Researcher: The surface this minibinder covers is a patch of loops and neighbouring strands on a CopC domain-containing protein from Rhizobium.

The target sequence is: MNIAISSEMKTYVARILVAGTGIVGLAAPAWAHAHLKTSMPMTGSTVQASPTRISMDFTEGLELAFSGVSITDNRGAPVSLSEPVLGAPDDTELSAAFIKPLMPGRYSVAWHALSKDGHKTEGKYDFSVAP

The 81-residue starting binder is: MREQILAVFREFLSYFPDEATAAFLYRLFEENVDALFRSPARFRALKKVMRKVGREAGVAAHKTEHIIRRLSRYHRAIQAQ

Predicted complex (target, then binder):
Amino acid sequence: MNIAISSEMKTYVARILVAGTGIVGLAAPAWAHAHLKTSMPMTGSTVQASPTRISMDFTEGLELAFSGVSITDNRGAPVSLSEPVLGAPDDTELSAAFIKPLMPGRYSVAWHALSKDGHKTEGKYDFSVAP
Amino acid sequence: MREQILAVFREFLSYFPDEATAAFLYRLFEENVDALFRSPARFRALKKVMRKVGREAGVAAHKTEHIIRRLSRYHRAIQAQ
């Protein structure tokens, strides 16, 4: 017998949605959190020229209203980005354009995401631009 | 203007039967309100989420749309700055 792992698991599927827990939904697939799969620039990499955009692919679709990215340089100053957009497939890509070329150096990326199933996740990583 | 926007969203959440759900949505909204109202794309996404969560909470659609119209006035005012 498949134990209902939990009503908590099913419930979260509708959390952002209401906490769909407040409204009994149909038996949906297990909940899923959005985790970063890949990025460009890649996590921990050194790129040879200033990228024009940052992009991040996630394991689940995101809600744009409650997802975002910020970047700081190695002195902690913010790097200007365009408003982020979601992309295919199914809103799993979050991307934004750099407003100005990046100078050589190390950059810290902080992201926060809300999956369409209503779970918040966040993470950080670095990349560098070569001299 | 921020406090007025928050008060309108609390009115929407007052239609929700589950207090834990309402509290989660309020905190998420409060944490994001500036970005939500500054960005046309984020505001469009907010409206879609409100319609979805309102329907699932059993809120009559006309009540959800009334709240959306009131929030939209604040969004337009912010865009005009």

How do they meet?

Modeller: On the binder's second helix, L28, N32 and L36 gather around target F66, and E31 forms a salt bridge with target K120. Binder S39, in a loop, and R42 and A45, on the third helix, together meet target L64, A65, S67 and E83. However believable, all the structures and binding effects here are computed, not measured.

Researcher: What does the binder replacement L36E do in the first round?

Modeller: It is predicted to weaken binding. Leucine rests against target A65 and F66, whereas the glutamate variant cannot be placed reliably. A charge probably suits this nonpolar spot poorly.

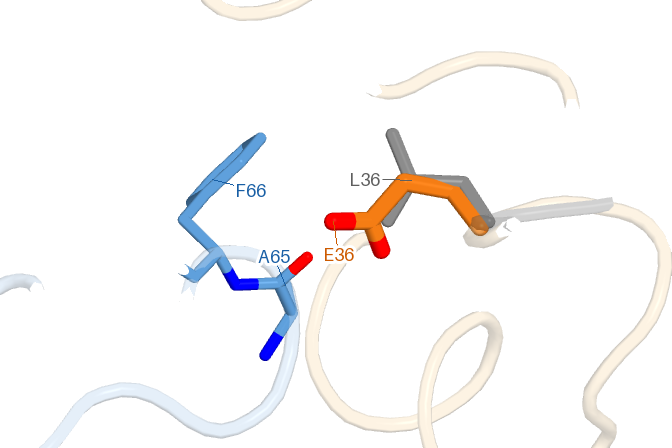
L36E beside target A65 and F66, with the old side chain gray, the new one orange and target residues blue. Only one of the repeated predictions is pictured each time, with dashes for its possible hydrogen bonds; some don't hold up in repeat predictions, and the text doesn't count them.

Researcher: And L28A, on the same helix?

Modeller: Predicted binding weakens sharply. Leucine lies against target F66 and K120, and with alanine no dependable complex emerges. A lone methyl group likely leaves that space unfilled.

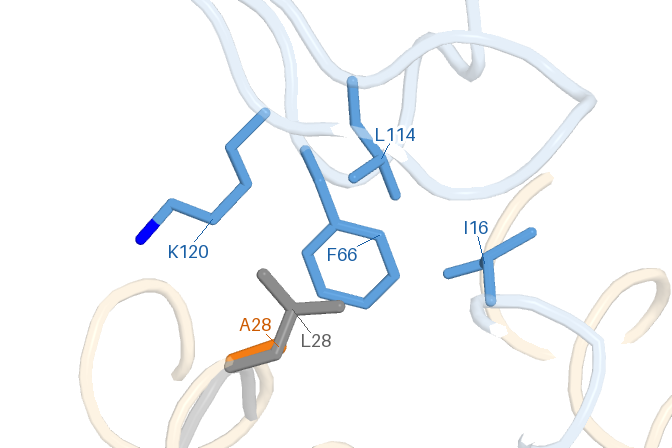
L28A with target I16, F66, L114 and K120.

Researcher: What about L28Q?

Modeller: This too is predicted to weaken binding greatly, leaving the binder's placement uncertain. Glutamine has the length, but its polar amide is presumably a poor substitute for leucine beside the ring of target F66.

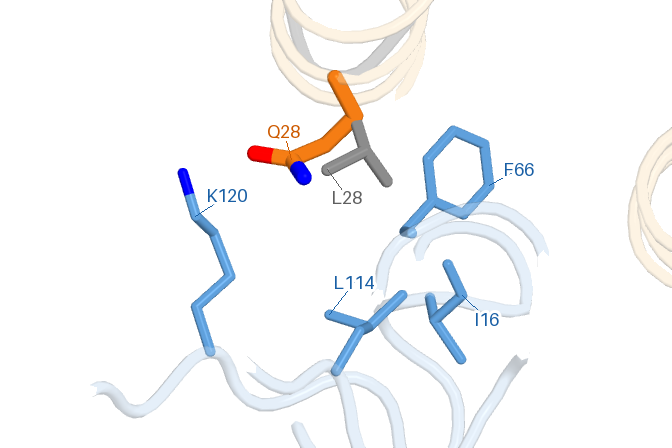
L28Q with target I16, F66, L114 and K120.

Researcher: How does K52L, on the third helix, fare?

Modeller: Binding is expected to be much weaker. The lysine has no consistent target partner in this design, and the variant has no trustworthy placement, so these contacts do not explain the loss.

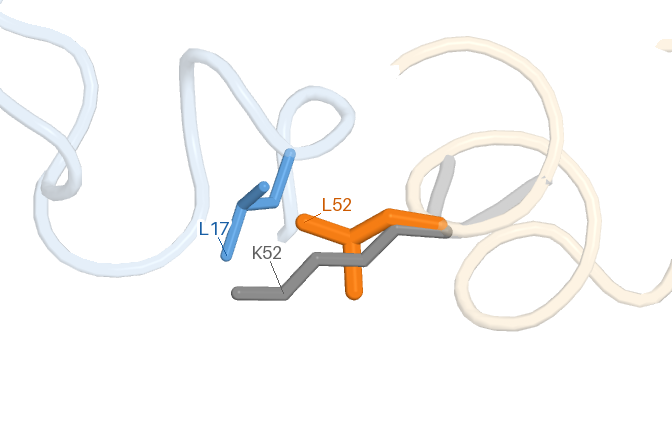
K52L with target L17.

Researcher: What happens with L25Y, on the second helix?

Modeller: It is predicted to strengthen binding, giving a new best design so far. Leucine has no regular target contact, while tyrosine just grazes target G118. The binder also shifts, bringing its F24 against target L114 and K120 and its L46 against target F66. The gain may owe more to this resettling than to tyrosine's own contact.

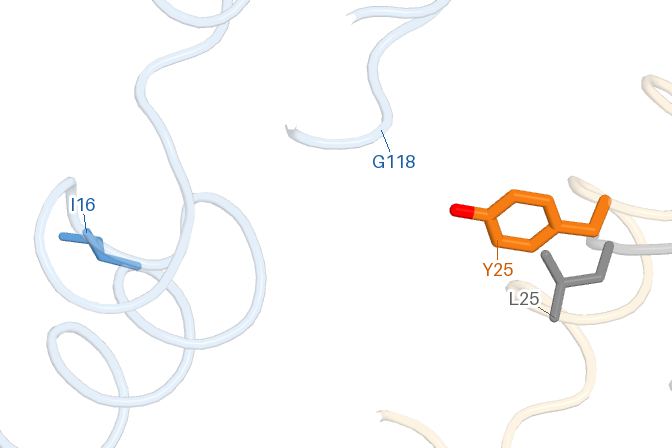
L25Y with target I16 and G118.

Researcher: With Y25 in place, what does L36I do?

Modeller: It strengthens predicted binding and is carried forward. Isoleucine meets target A65 and F66 just as leucine does, so the contacts alone do not explain the gain. Its different branching may fit this nonpolar spot more closely.

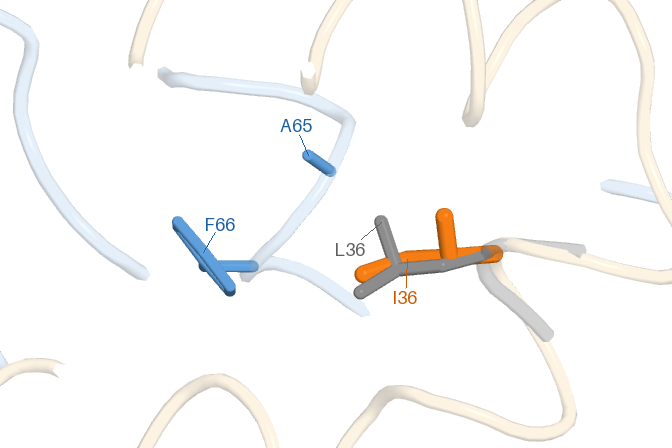
L36I with target A65 and F66.

Researcher: And L28V, on the design carrying Y25 and I36?

Modeller: That is predicted to weaken binding severely. Leucine now spans target F66, L114 and K120, while the valine variant finds no convincing position. Valine is nonpolar but probably too short to bridge them.

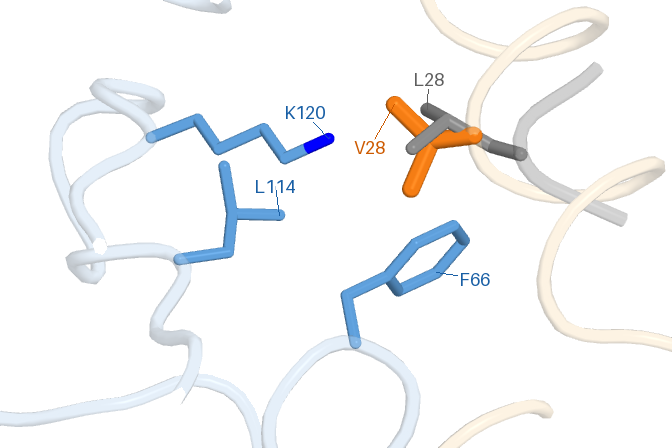
L28V with target F66, L114 and K120.

Researcher: What comes of L46K, on the third helix?

Modeller: Modelled binding becomes far weaker. Leucine only brushes target A65 and F66, yet with lysine the arrangement of the complex is uncertain. Even the edge of this nonpolar patch seems to disfavor a charge.

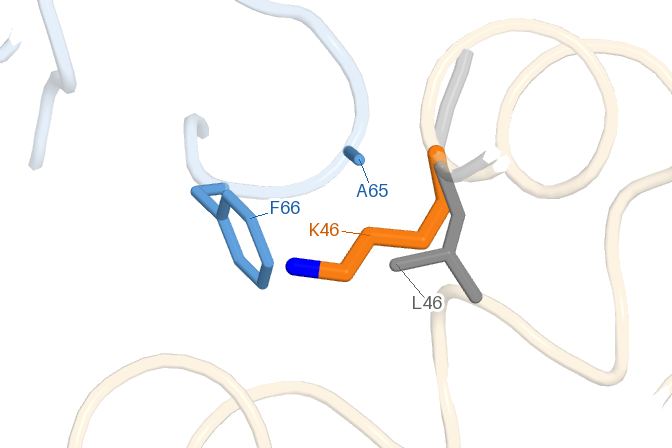
L46K with target A65 and F66.

Researcher: What about A23K, on the second helix?

Modeller: Predicted binding is essentially unchanged, and alanine stays. Neither side chain keeps a contact with the target, which may be why the position tolerates a charge.

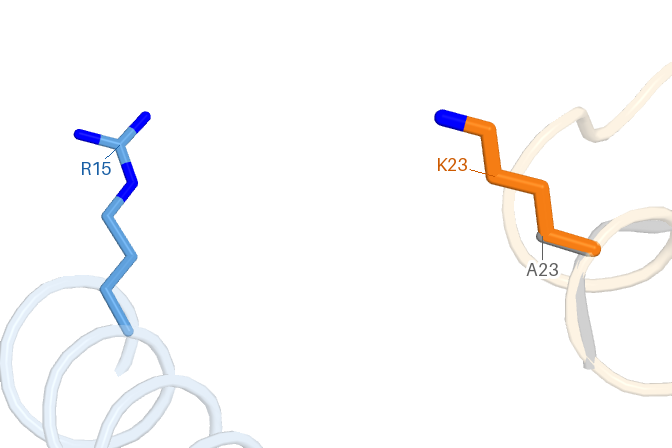
A23K with target R15.

Researcher: How does the round with A45S go?

Modeller: This replacement is predicted to strengthen binding, and it joins Y25 and I36 in the best design so far. Serine keeps alanine's fit against target L64 and A65 and adds hydrogen bonds to the backbone of both. Its small hydroxyl seems to satisfy the loop's exposed backbone without crowding it.

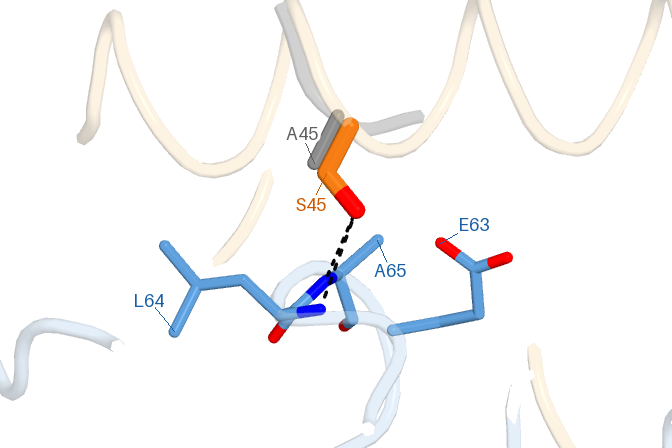
A45S with target E63, L64 and A65.

Researcher: And S39N, in the binder's loop?

Modeller: Binding is expected to stay about level, so serine remains. By now serine only skims target E83, whereas asparagine lies against it and makes a hydrogen bond. That bond may merely replace one made with water.

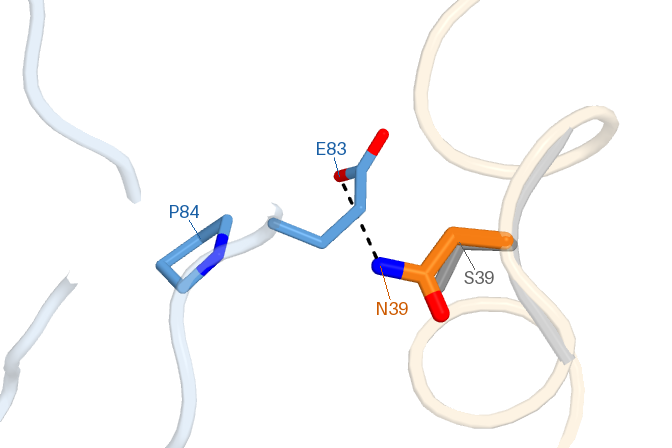
S39N with target E83 and P84.

Researcher: What does V49G do on the third helix?

Modeller: It is predicted to weaken binding greatly. Valine sits against target E63 and F66, and the glycine variant cannot be positioned with confidence. Losing the side chain probably leaves a gap, and glycine may also loosen the helix.

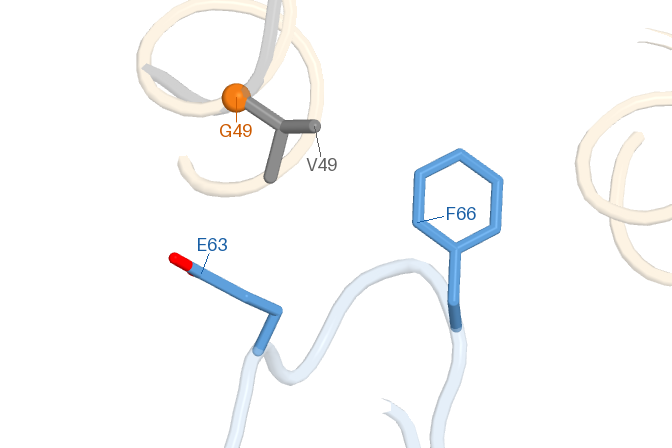
V49G with target E63 and F66.

Researcher: How about F29W, on the second helix?

Modeller: The prediction is much weaker binding. Phenylalanine nestles against target F66, but tryptophan makes only glancing contact and the binder shifts. The larger ring system probably does not fit the same space.

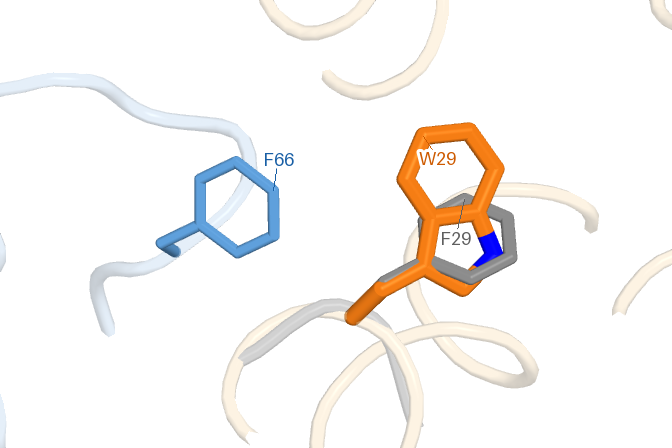
F29W with target F66.

Researcher: What follows from R42L?

Modeller: It weakens predicted binding. In the best design so far, arginine hydrogen-bonds to the backbone of target L64 and S67, lies against L64 and P84, and forms a salt bridge with E83. Leucine touches target L64, A65 and E83 but makes none of those polar bonds, and its packing apparently cannot compensate.

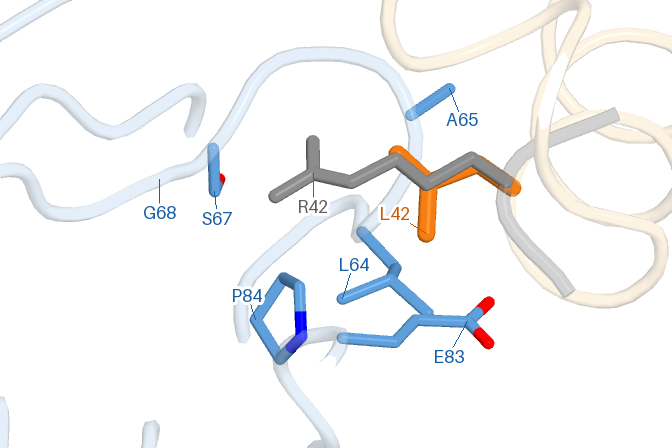
R42L with target L64, A65, S67, G68, E83 and P84.

Researcher: Back at binder position 28, what does L28M do?

Modeller: Modelled binding is about the same, and leucine is retained. Methionine reaches the same target residues, F66, L114 and K120. Taken with alanine, glutamine and valine, this suggests the position needs both reach and nonpolar character.

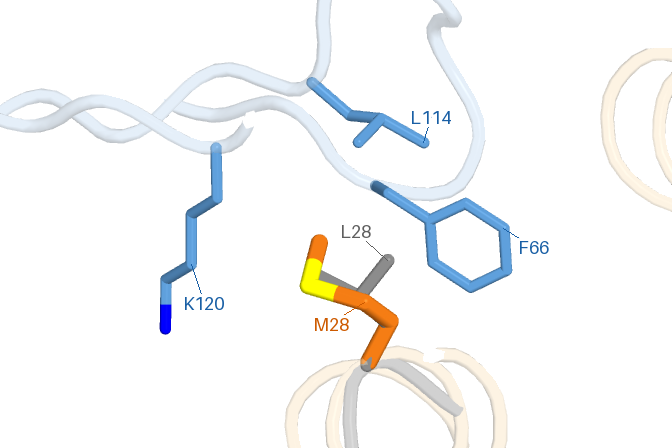
L28M with target F66, L114 and K120.

Researcher: And N32V, one helical turn along?

Modeller: It is predicted to weaken binding substantially. Asparagine contacts target F66 and, in this design, hydrogen-bonds to target H112. Valine keeps only the F66 contact. The lost bond is a likely cause, though valine's poorer fit in helices may contribute.

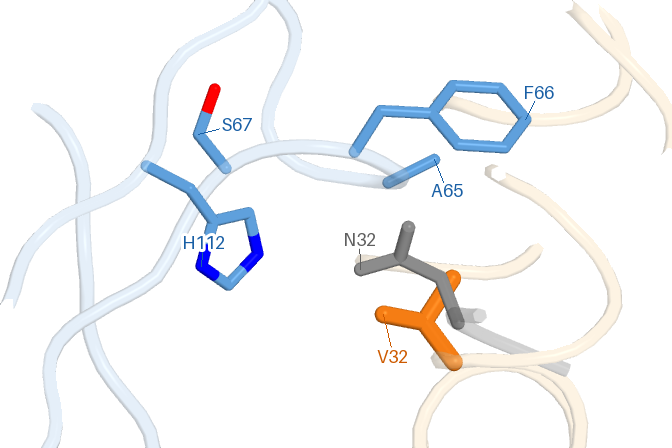
N32V with target A65, F66, S67 and H112.

Researcher: What is the effect of L46N?

Modeller: Binding is predicted to weaken, so leucine stays. Leucine now rests on target F66, while asparagine scarcely reaches A65 and F66. Binder R42 gains a contact with target A65, apparently too little to compensate. As with lysine, a polar group seems a poor match here.

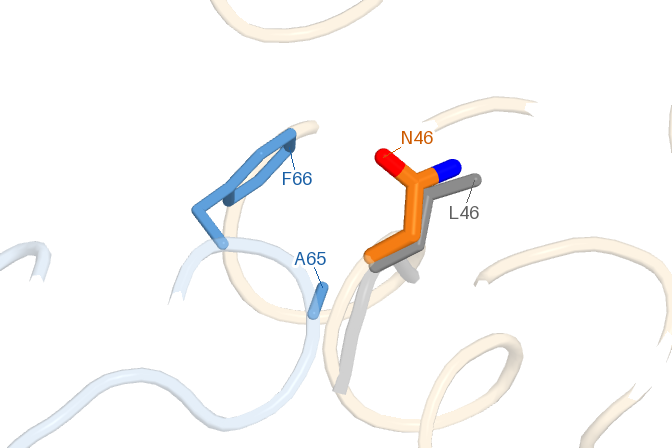
L46N with target A65 and F66.

Researcher: Which design comes out best overall?

Modeller: The one carrying L25Y, L36I and A45S. It is predicted to bind far more strongly than the start, with a confidently modelled interface.

Its sequence is: MREQILAVFREFLSYFPDEATAAFYYRLFEENVDAIFRSPARFRSLKKVMRKVGREAGVAAHKTEHIIRRLSRYHRAIQAQ

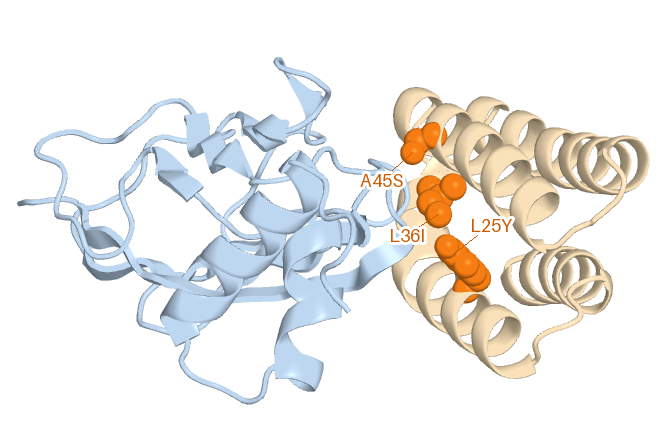
The whole final complex, with the target pale blue, the binder pale orange and side chains that differ from the start as orange spheres.

Researcher: What does this target want from a binder?

Modeller: The predictions favor a close-fitting nonpolar cluster around target F66. On the binder, that means leucine or methionine at 28, phenylalanine at 29, isoleucine at 36, leucine at 46 and valine at 49. Tyrosine at 25 is favored too, perhaps because it helps seat binder F24 against target L114 and K120.

Around that cluster they favor well-placed polar groups: binder N32 for target H112, binder R42 for target E83 and the nearby loop backbone, and binder S45 for the backbone of target L64 and A65. Binder E31 pairs with target K120, though no replacement tests it. Binder K52 is worth keeping, and in the final model it pairs with target E63 and hydrogen-bonds to the backbone of target K116.

Binder positions 23 and 39 tolerate the replacements tried. The predictions argue against charged or polar side chains in the nonpolar cluster, shorter ones at 28 or 49, a bulkier ring at 29, and nonpolar substitutes at 32, 42 or 52.